# Mutations in a minibinder against a *Streptomyces finlayi* membrane protein

The target is a membrane protein from *Streptomyces finlayi*.

Target sequence: MPVVLTVFITALQAALWGYARNLAQSAAREGVTAGRMYGAGPGAGAAQARSVLKRRAGTNLTGHAVSTAGSSPNLIRITVTGRAQSLVPGIPDWPVTAQASGEVERWTVPQ

Starting binder sequence: NNYNYIVGRTIATIKIQRITQKIIQEIVKKLQKKIQKLLKKLDDGDGDDEELEKLLEELLKEGKKLLKPILVAQLVAIIEDILLQ

The predicted pose of the binder on its target:
């Protein structure tokens, strides 16, 4: 019985971690989409990522933060970090990291 | 070309994910309480076997409820990833 219970709780924990990671990934990608637009920049991208997290994270992704480290004039890079809730009291929440990048749009890009 | 289409799909996925977020949060809260009760009884030793079995059944039942909303959320995320590439 204890082995089956451990496997079951571990599977549920992994699913929650995956959900939190996918949420962080979505926020990073939306940030890149916003930031790569001509004239927008990494700051606008981070603001969009934070807006997504404010709306959608709830308690499923906590302690979230957005970084633009690695961005350049031609590249938007957004990293989202946070923690997935632990199901087991006494075990700390699980770290989550997701990132996305995209090239800055140019004048000659077809639209 | 795909700009309006991508924006429209993103709005729909936000609505679906808000609903699934709320469902998942409620289930996680219940699971945390049930796991806490179970661990406390295990720490106290072999208490009432009947109560322990009931807690295990309740935990399994509540945990199974988590599968559908997480699956929906992950499928939506995969679709959005494909569209944003």
């Amino acid at each position: 019985m204890p082995v089956v219970l451990t496997v079951f709780i571990t599977a549920l924990q992994a699913a929650l971690w995956g959900y939190a990671r996918n949420l962080a990934q979505s926020a990073a990608r939306e940030g890149v989409t916003a930031g790569r637009m001509y004239g927008a920049g990494p700051g606008a991208g981070a603001a969009q990522a934070r807006s997504v997290l404010k709306r959608r994270a709830g308690t499923n992704l906590t302690g979230h933060a957005v970084s633009t480290a690695g961005s350049s004039p031609n590249l938007i890079r957004i990293t989202v970090t946070g923690r997935a809730q632990s199901l087991v009291p006494g075990i700390p929440d699980w770290p989550v990291t997701a990132q996305a990048s995209g090239e800055v749009e140019r004048w000659t890009v077809p639209q | 070309n795909n700009y309006n289409y991508i924006v429209g799909r993103t709005i729909a996925t936000i609505k679906i994910q808000r609903i699934t977020q709320k469902i998942i949060q409620e289930i996680v809260k219940k699971l945390q309480k049930k796991i806490q009760k179970l661990l406390k009884k295990l720490d106290d030793g072999d208490g009432d076997d009947e109560e322990l079995e009931k807690l295990l059944e309740e935990l399994l039942k509540e945990g199974k409820k988590l599968l559908k909303p997480i699956l929906v959320a992950q499928l939506v995320a995969i679709i959005e990833d494909i569209l944003l590439q």

All structures and binding effects described here are computed predictions, not experimental measurements.

## Gln25Glu

Gln25Glu raises predicted affinity and becomes the working design. This position in binder helix 2 keeps its hydrogen bond to the backbone of target Thr59 and now also rests against that residue. Glutamate may be the stronger hydrogen-bond acceptor here. Elsewhere, binder Leu56 loses contact with target Met1.

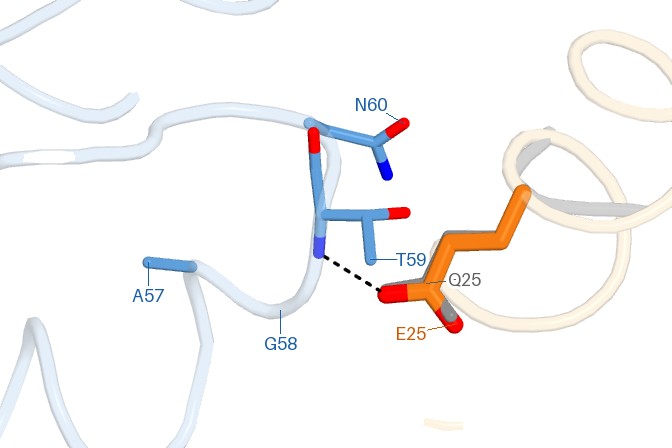
Gln25Glu beside target Ala57 to Asn60, with the old side chain gray, the new one orange and target residues blue. In every panel, a dashed line is a polar contact in that particular model; a bond that most other predictions lack is treated as absent in the text.

## Gln17Leu

The Gln17Leu mutant ranks far worse. In helix 2, glutamine lies against target Arg56, which leucine only grazes. A nonpolar group may suit this charged neighbor less well, but so small a contact change hardly explains the size of the drop.

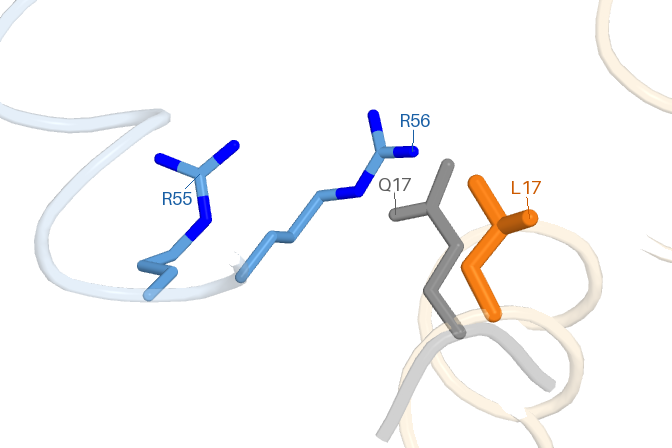
Gln17Leu near target Arg55 and Arg56.

## Lys34Leu

Lys34Leu leaves predicted affinity essentially unchanged and is not kept. Neither side chain at this helix 2 position has a lasting contact with the target.

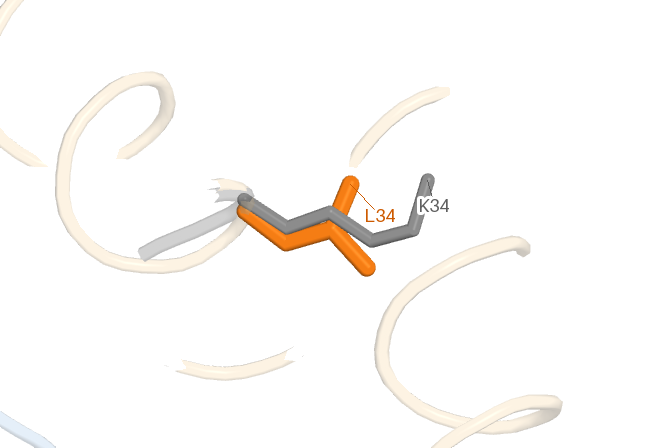
Lys34Leu, with no target residue close enough to draw.

## Leu66Phe

The predicted effect of Leu66Phe is strongly negative. In helix 3, leucine contacts target Leu16, while phenylalanine reaches target Leu12 as well. However, binder Ile70 loses its contact with target Ala15, suggesting that the larger ring disturbs neighboring packing.

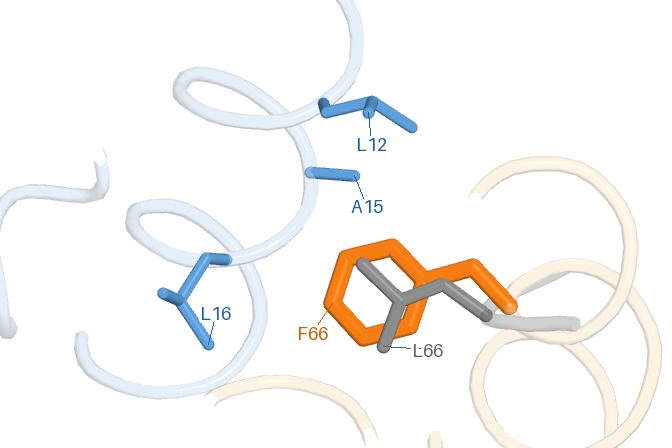
Leu66Phe among target Leu12, Ala15 and Leu16.

## Gln32Ile + Lys64Asn + Leu66Phe + Asp81Val

This mutant is far less likely to bind, by the model, and cannot be placed reliably on the target. It removes the side chains that hydrogen-bond to target Gln85 and the Ser86 backbone (Gln32) and form a salt bridge with target Arg29 (Asp81). Binder Lys64 only brushes target Phe8 in the working design. Leu66Phe is already damaging alone, so the cost of the other mutations is unknown.

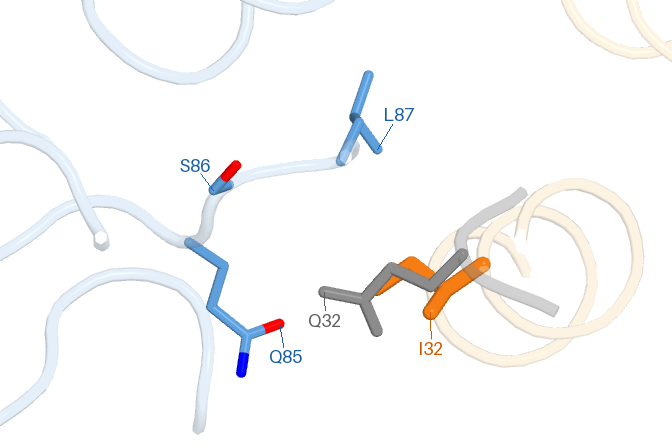
Gln32Ile laid onto the earlier design's pose, near target Gln85, Ser86 and Leu87.

## Ile14Leu

Ile14Leu ranks about level with the working design and is not adopted. This helix 2 position loses its contact with target Arg55, while binder Val28 gains one with target Gln85, possibly offsetting the loss.

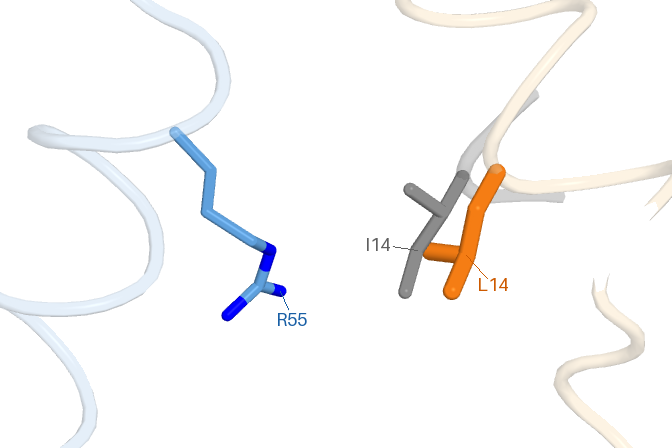
Ile14Leu beside target Arg55.

## Gln17Leu + Gln36Ala + Pro69Ala + Ala77Leu

Predicted affinity rises, and all four mutations enter the working design. In helix 3, Leu77 reaches target Asn22, where alanine has no stable contact, and binder Leu67 now meets target Leu12. Leu17 retains the contact with target Arg56, Ala36 largely gives up target Pro89, and position 69 stays off the interface.

Filling space at position 77 is a plausible source of the gain, but no mutant isolates it. Gln17Leu, very unfavorable alone, is tolerated in this combination.

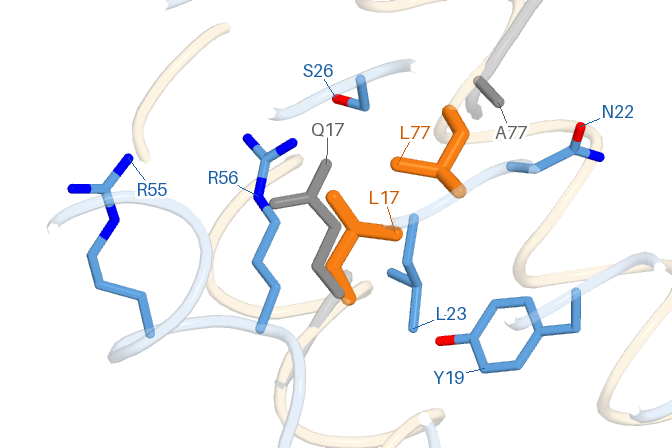
Gln17Leu and Ala77Leu with target residues including Asn22, Leu23 and Arg56.

## Ile24Arg + Gln32Phe + Leu67Ile + Glu80Lys

This combination ranks far worse, and its position on the target is too uncertain to assign contacts. It puts a charge where binder Ile24 meets target Tyr19, removes the hydrogen-bonding group of Gln32 and reshapes the side chain facing target Leu12. It also reverses the charge of Glu80, which pairs with target Arg56 but sits near the like-charged target Glu30. Any of these changes could contribute.

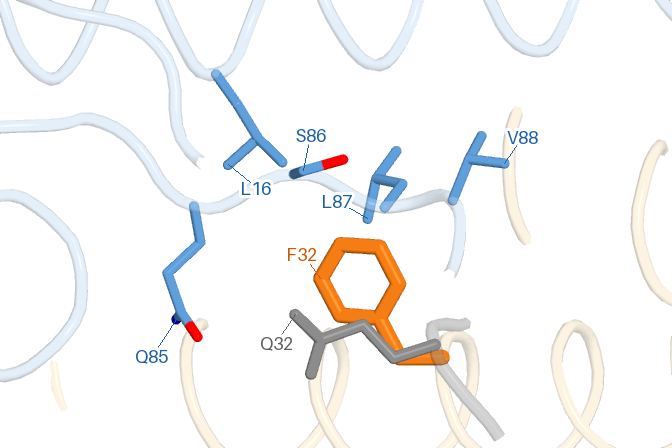
Gln32Phe laid onto the earlier design's pose, near target Leu16 and Gln85 to Val88.

## Ala36Gly

The predicted effect of Ala36Gly is neutral, and alanine stays. Both residues only skim target Pro89 from helix 2. Binder Leu39 loses its own contact with that proline at no evident cost.

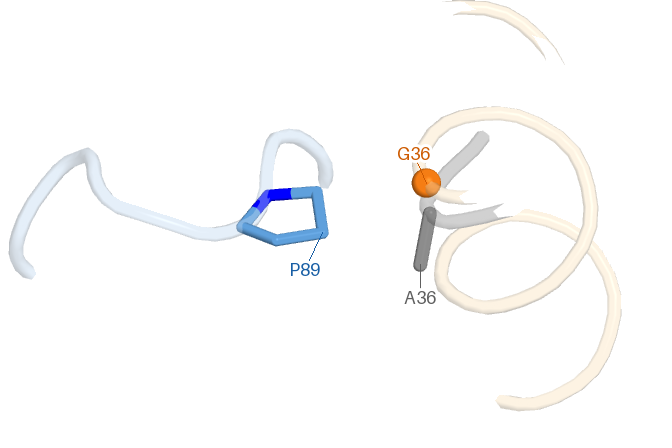
Ala36Gly beside target Pro89.

## Gln32Lys + Gln74Asn

By the model, this double mutant is more likely to bind, and it becomes the working design. Lys32 preserves the hydrogen bond to target Gln85 and the packing against target Leu87, as suits a long aliphatic chain with a polar tip, but loses the bond to the target Ser86 backbone. In helix 3, the shorter Asn74 still hydrogen-bonds to target Asn22.

Binder Leu84 gains contact with target Thr33, while binder Leu31 parts from target Leu87. These exchanges do not clearly explain the gain or assign it to either mutation.

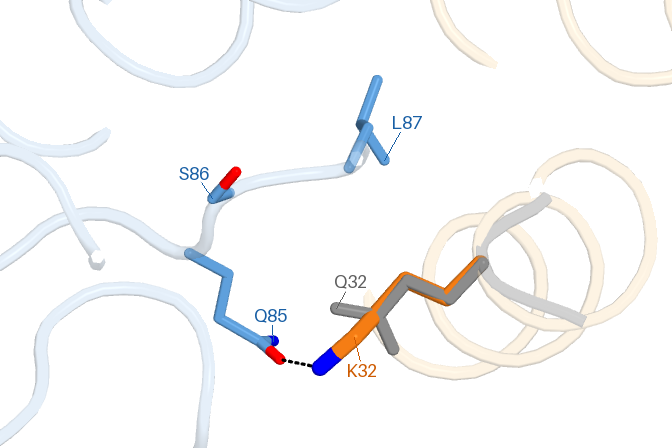
Gln32Lys beside target Gln85, Ser86 and Leu87.

## Leu39Ile + Leu60Pro + Lys64Tyr + Asp81Leu

Predicted affinity falls with these mutations. Pro60 loses most of leucine's contact with target Phe8 and may distort helix 3. Leu81 still lies against target Arg29 but cannot form the salt bridge. Ile39 keeps target Pro89, and Tyr64, like lysine, hardly reaches Phe8. Binder Leu59 gains Phe8, but binder Leu56 and Leu84 lose contacts, suggesting a disturbance along the helix.

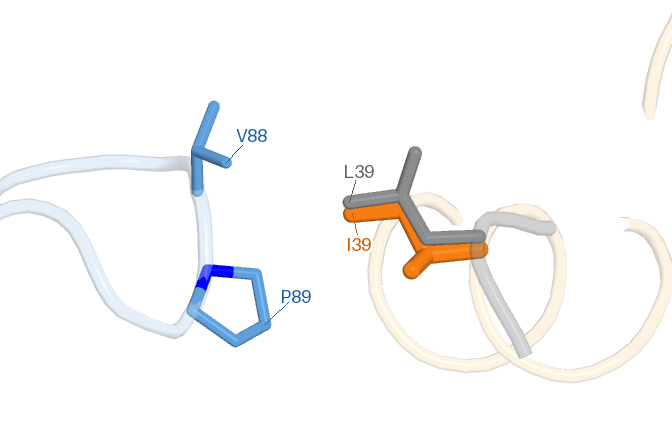
Leu39Ile near target Val88 and Pro89.

## Leu52Tyr + Leu84Asn

This pair ranks about the same and is not retained. Position 52 in helix 3 has no persistent target contact with either residue. Asn84 gives up leucine's contacts with target Arg29, Glu30 and Thr33, which suggests that this packing is dispensable.

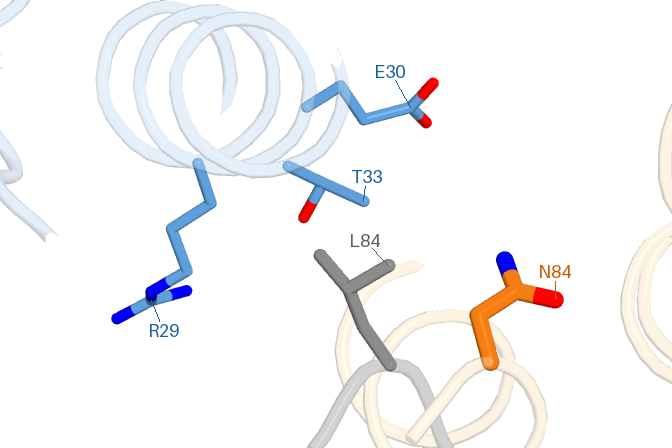
Leu84Asn near target Arg29, Glu30 and Thr33.

## Gln21Gly

Predicted affinity holds steady with Gln21Gly, and the working design keeps glutamine. This helix 2 position trades side-chain contact with target Arg56 for a backbone hydrogen bond to target Asn60. Binder Glu25 also settles against target Thr59, so gains and losses may balance.

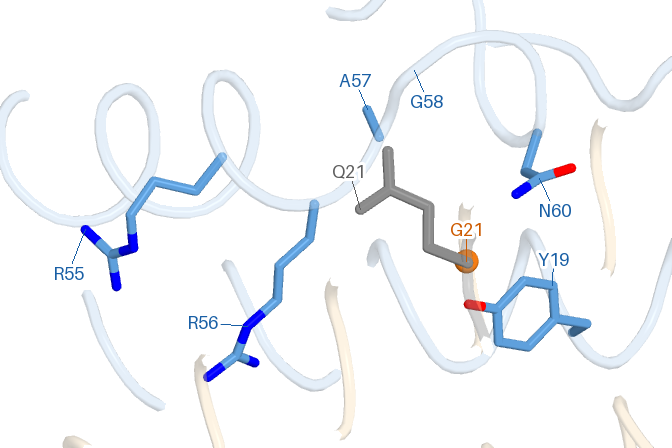
Gln21Gly with target residues including Tyr19, Arg56 and Asn60.

## Leu38Ile + Leu56Lys + Leu60Ala + Glu80Arg

Predicted affinity falls sharply, and the binder shifts on the target. Positions 38 and 56 both lose target Leu5, and Ala60 scarcely reaches target Phe8. Arg80 replaces the salt bridge to target Arg56 with a close approach of positive charges.

Binder Glu25 and Lys32 find new hydrogen-bond partners, but binder Ile24 and Val28 separate from target Tyr19 and Leu16, respectively. Lost hydrophobic packing and charge repulsion may both contribute.

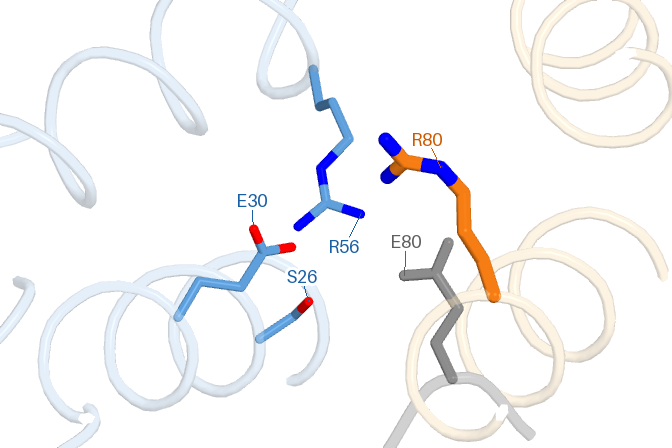
Glu80Arg near target Ser26, Glu30 and Arg56.

## Leu17Glu + Leu59Ile + Leu67Pro + Leu77Val

The predicted effect of this set is negative. Glu17 forms salt bridges with target Arg55 and Arg56, but Ile59 withdraws from target Ile9, and the shorter Val77 loses close packing with target Asn22 and Leu23. Pro67 still meets target Leu12, although proline may strain helix 3. Binder Leu31 and Leu38 lose target Leu12 and Leu5, respectively. Together, these costs appear to outweigh the new charge pairs.

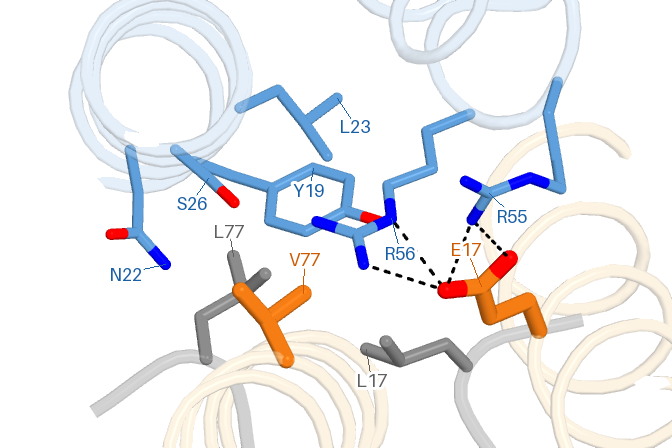
Leu77Val and Leu17Glu with target residues including Asn22, Leu23, Arg55 and Arg56.

## Ile14Asp

Ile14Asp is about as likely to bind as the working design, by the model, and is not carried forward. Isoleucine has no stable contact in this background, whereas aspartate forms salt bridges with target Arg55 and Arg56. The cost of stripping water from the charges, or binder Leu84's loss of target Glu30 and Thr33, may cancel the benefit.

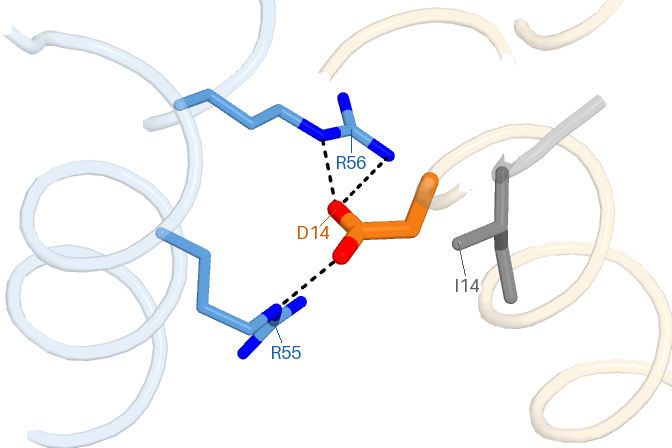
Ile14Asp beside target Arg55 and Arg56.

## Lys29Gln + Leu39Ile

These helix 2 mutations have no appreciable predicted effect and are not kept. Gln29 makes only glancing contact with target Gln85, where lysine has no regular partner. Ile39 meets target Pro89 as leucine does, so either hydrophobic side chain seems to serve.

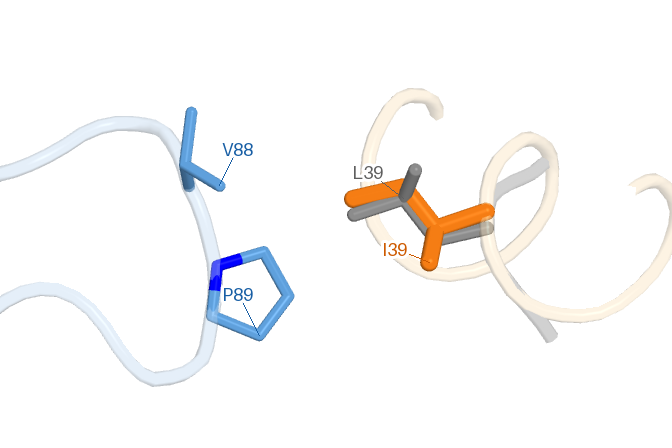
Leu39Ile beside target Val88 and Pro89.

## Ile24Trp

Ile24Trp ranks far worse and yields no dependable bound arrangement. Isoleucine in helix 2 sits against target Tyr19. Tryptophan is also hydrophobic but much larger, so the likely problem is lack of room.

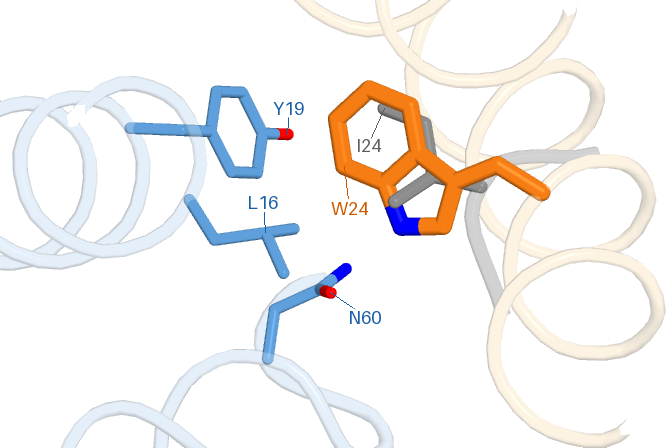
Ile24Trp near target Leu16, Tyr19 and Asn60.

## Leu17Ser + Leu56Lys + Leu67Ala + Ile70Gln

Predicted affinity falls steeply for this mutant. Ser17 retains little contact with target Arg56, and Ala67 no longer reaches target Leu12. Gln70 keeps target Ala15 and Leu16 but loses Tyr19, while Lys56 still lies against target Leu5. Smaller or more polar side chains probably suit the target's hydrophobic helix face poorly, though their individual effects cannot be separated.

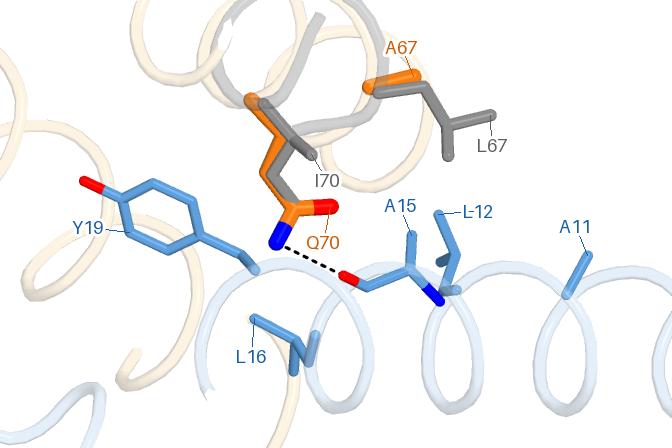
Ile70Gln and Leu67Ala near target Ala11, Leu12, Ala15, Leu16 and Tyr19.

## Final design and what the predictions favor

The best design carries Gln17Leu + Gln25Glu + Gln32Lys + Gln36Ala + Pro69Ala + Gln74Asn + Ala77Leu. It ranks far better than the starting binder, and its interface is predicted with confidence.

Final sequence: NNYNYIVGRTIATIKILRITQKIIEEIVKKLKKKIAKLLKKLDDGDGDDEELEKLLEELLKEGKKLLKAILVANLVLIIEDILLQ

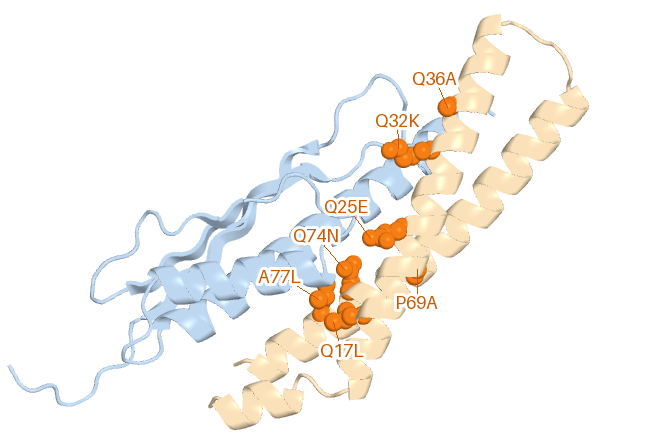
The final complex, with the target pale blue, the binder pale orange and side chains that differ from the start as orange spheres.

The predictions favor an aliphatic surface across binder helices 2 and 3. Ile24, Val28, Leu31, Ile35, Leu38, Leu56, Leu59, Leu60, Leu66, Leu67 and Ile70 cover the target helix from Leu5 to Tyr19, and binder Leu77 extends this surface to target Asn22 and Leu23. Size appears to matter, since tryptophan at position 24 and phenylalanine at 66 are each strongly disfavored alone.

Around this core, the favored design pairs binder Glu25 with the target Thr59 backbone, Lys32 with target Gln85, and Asn74 with target Asn22. Its acidic Glu80 and Asp81 meet target Arg56 and Arg29, respectively. Of these, only Glu25 is tested in isolation. The substitutions tried at binder positions 14, 21, 29, 34, 39, 52 and 84 appear to matter little, even when they add salt bridges.

On evidence from combined mutations, the predictions argue against prolines at binder positions 60 and 67, small or polar residues on the hydrophobic face, and removal of the negative charges at 80 and 81.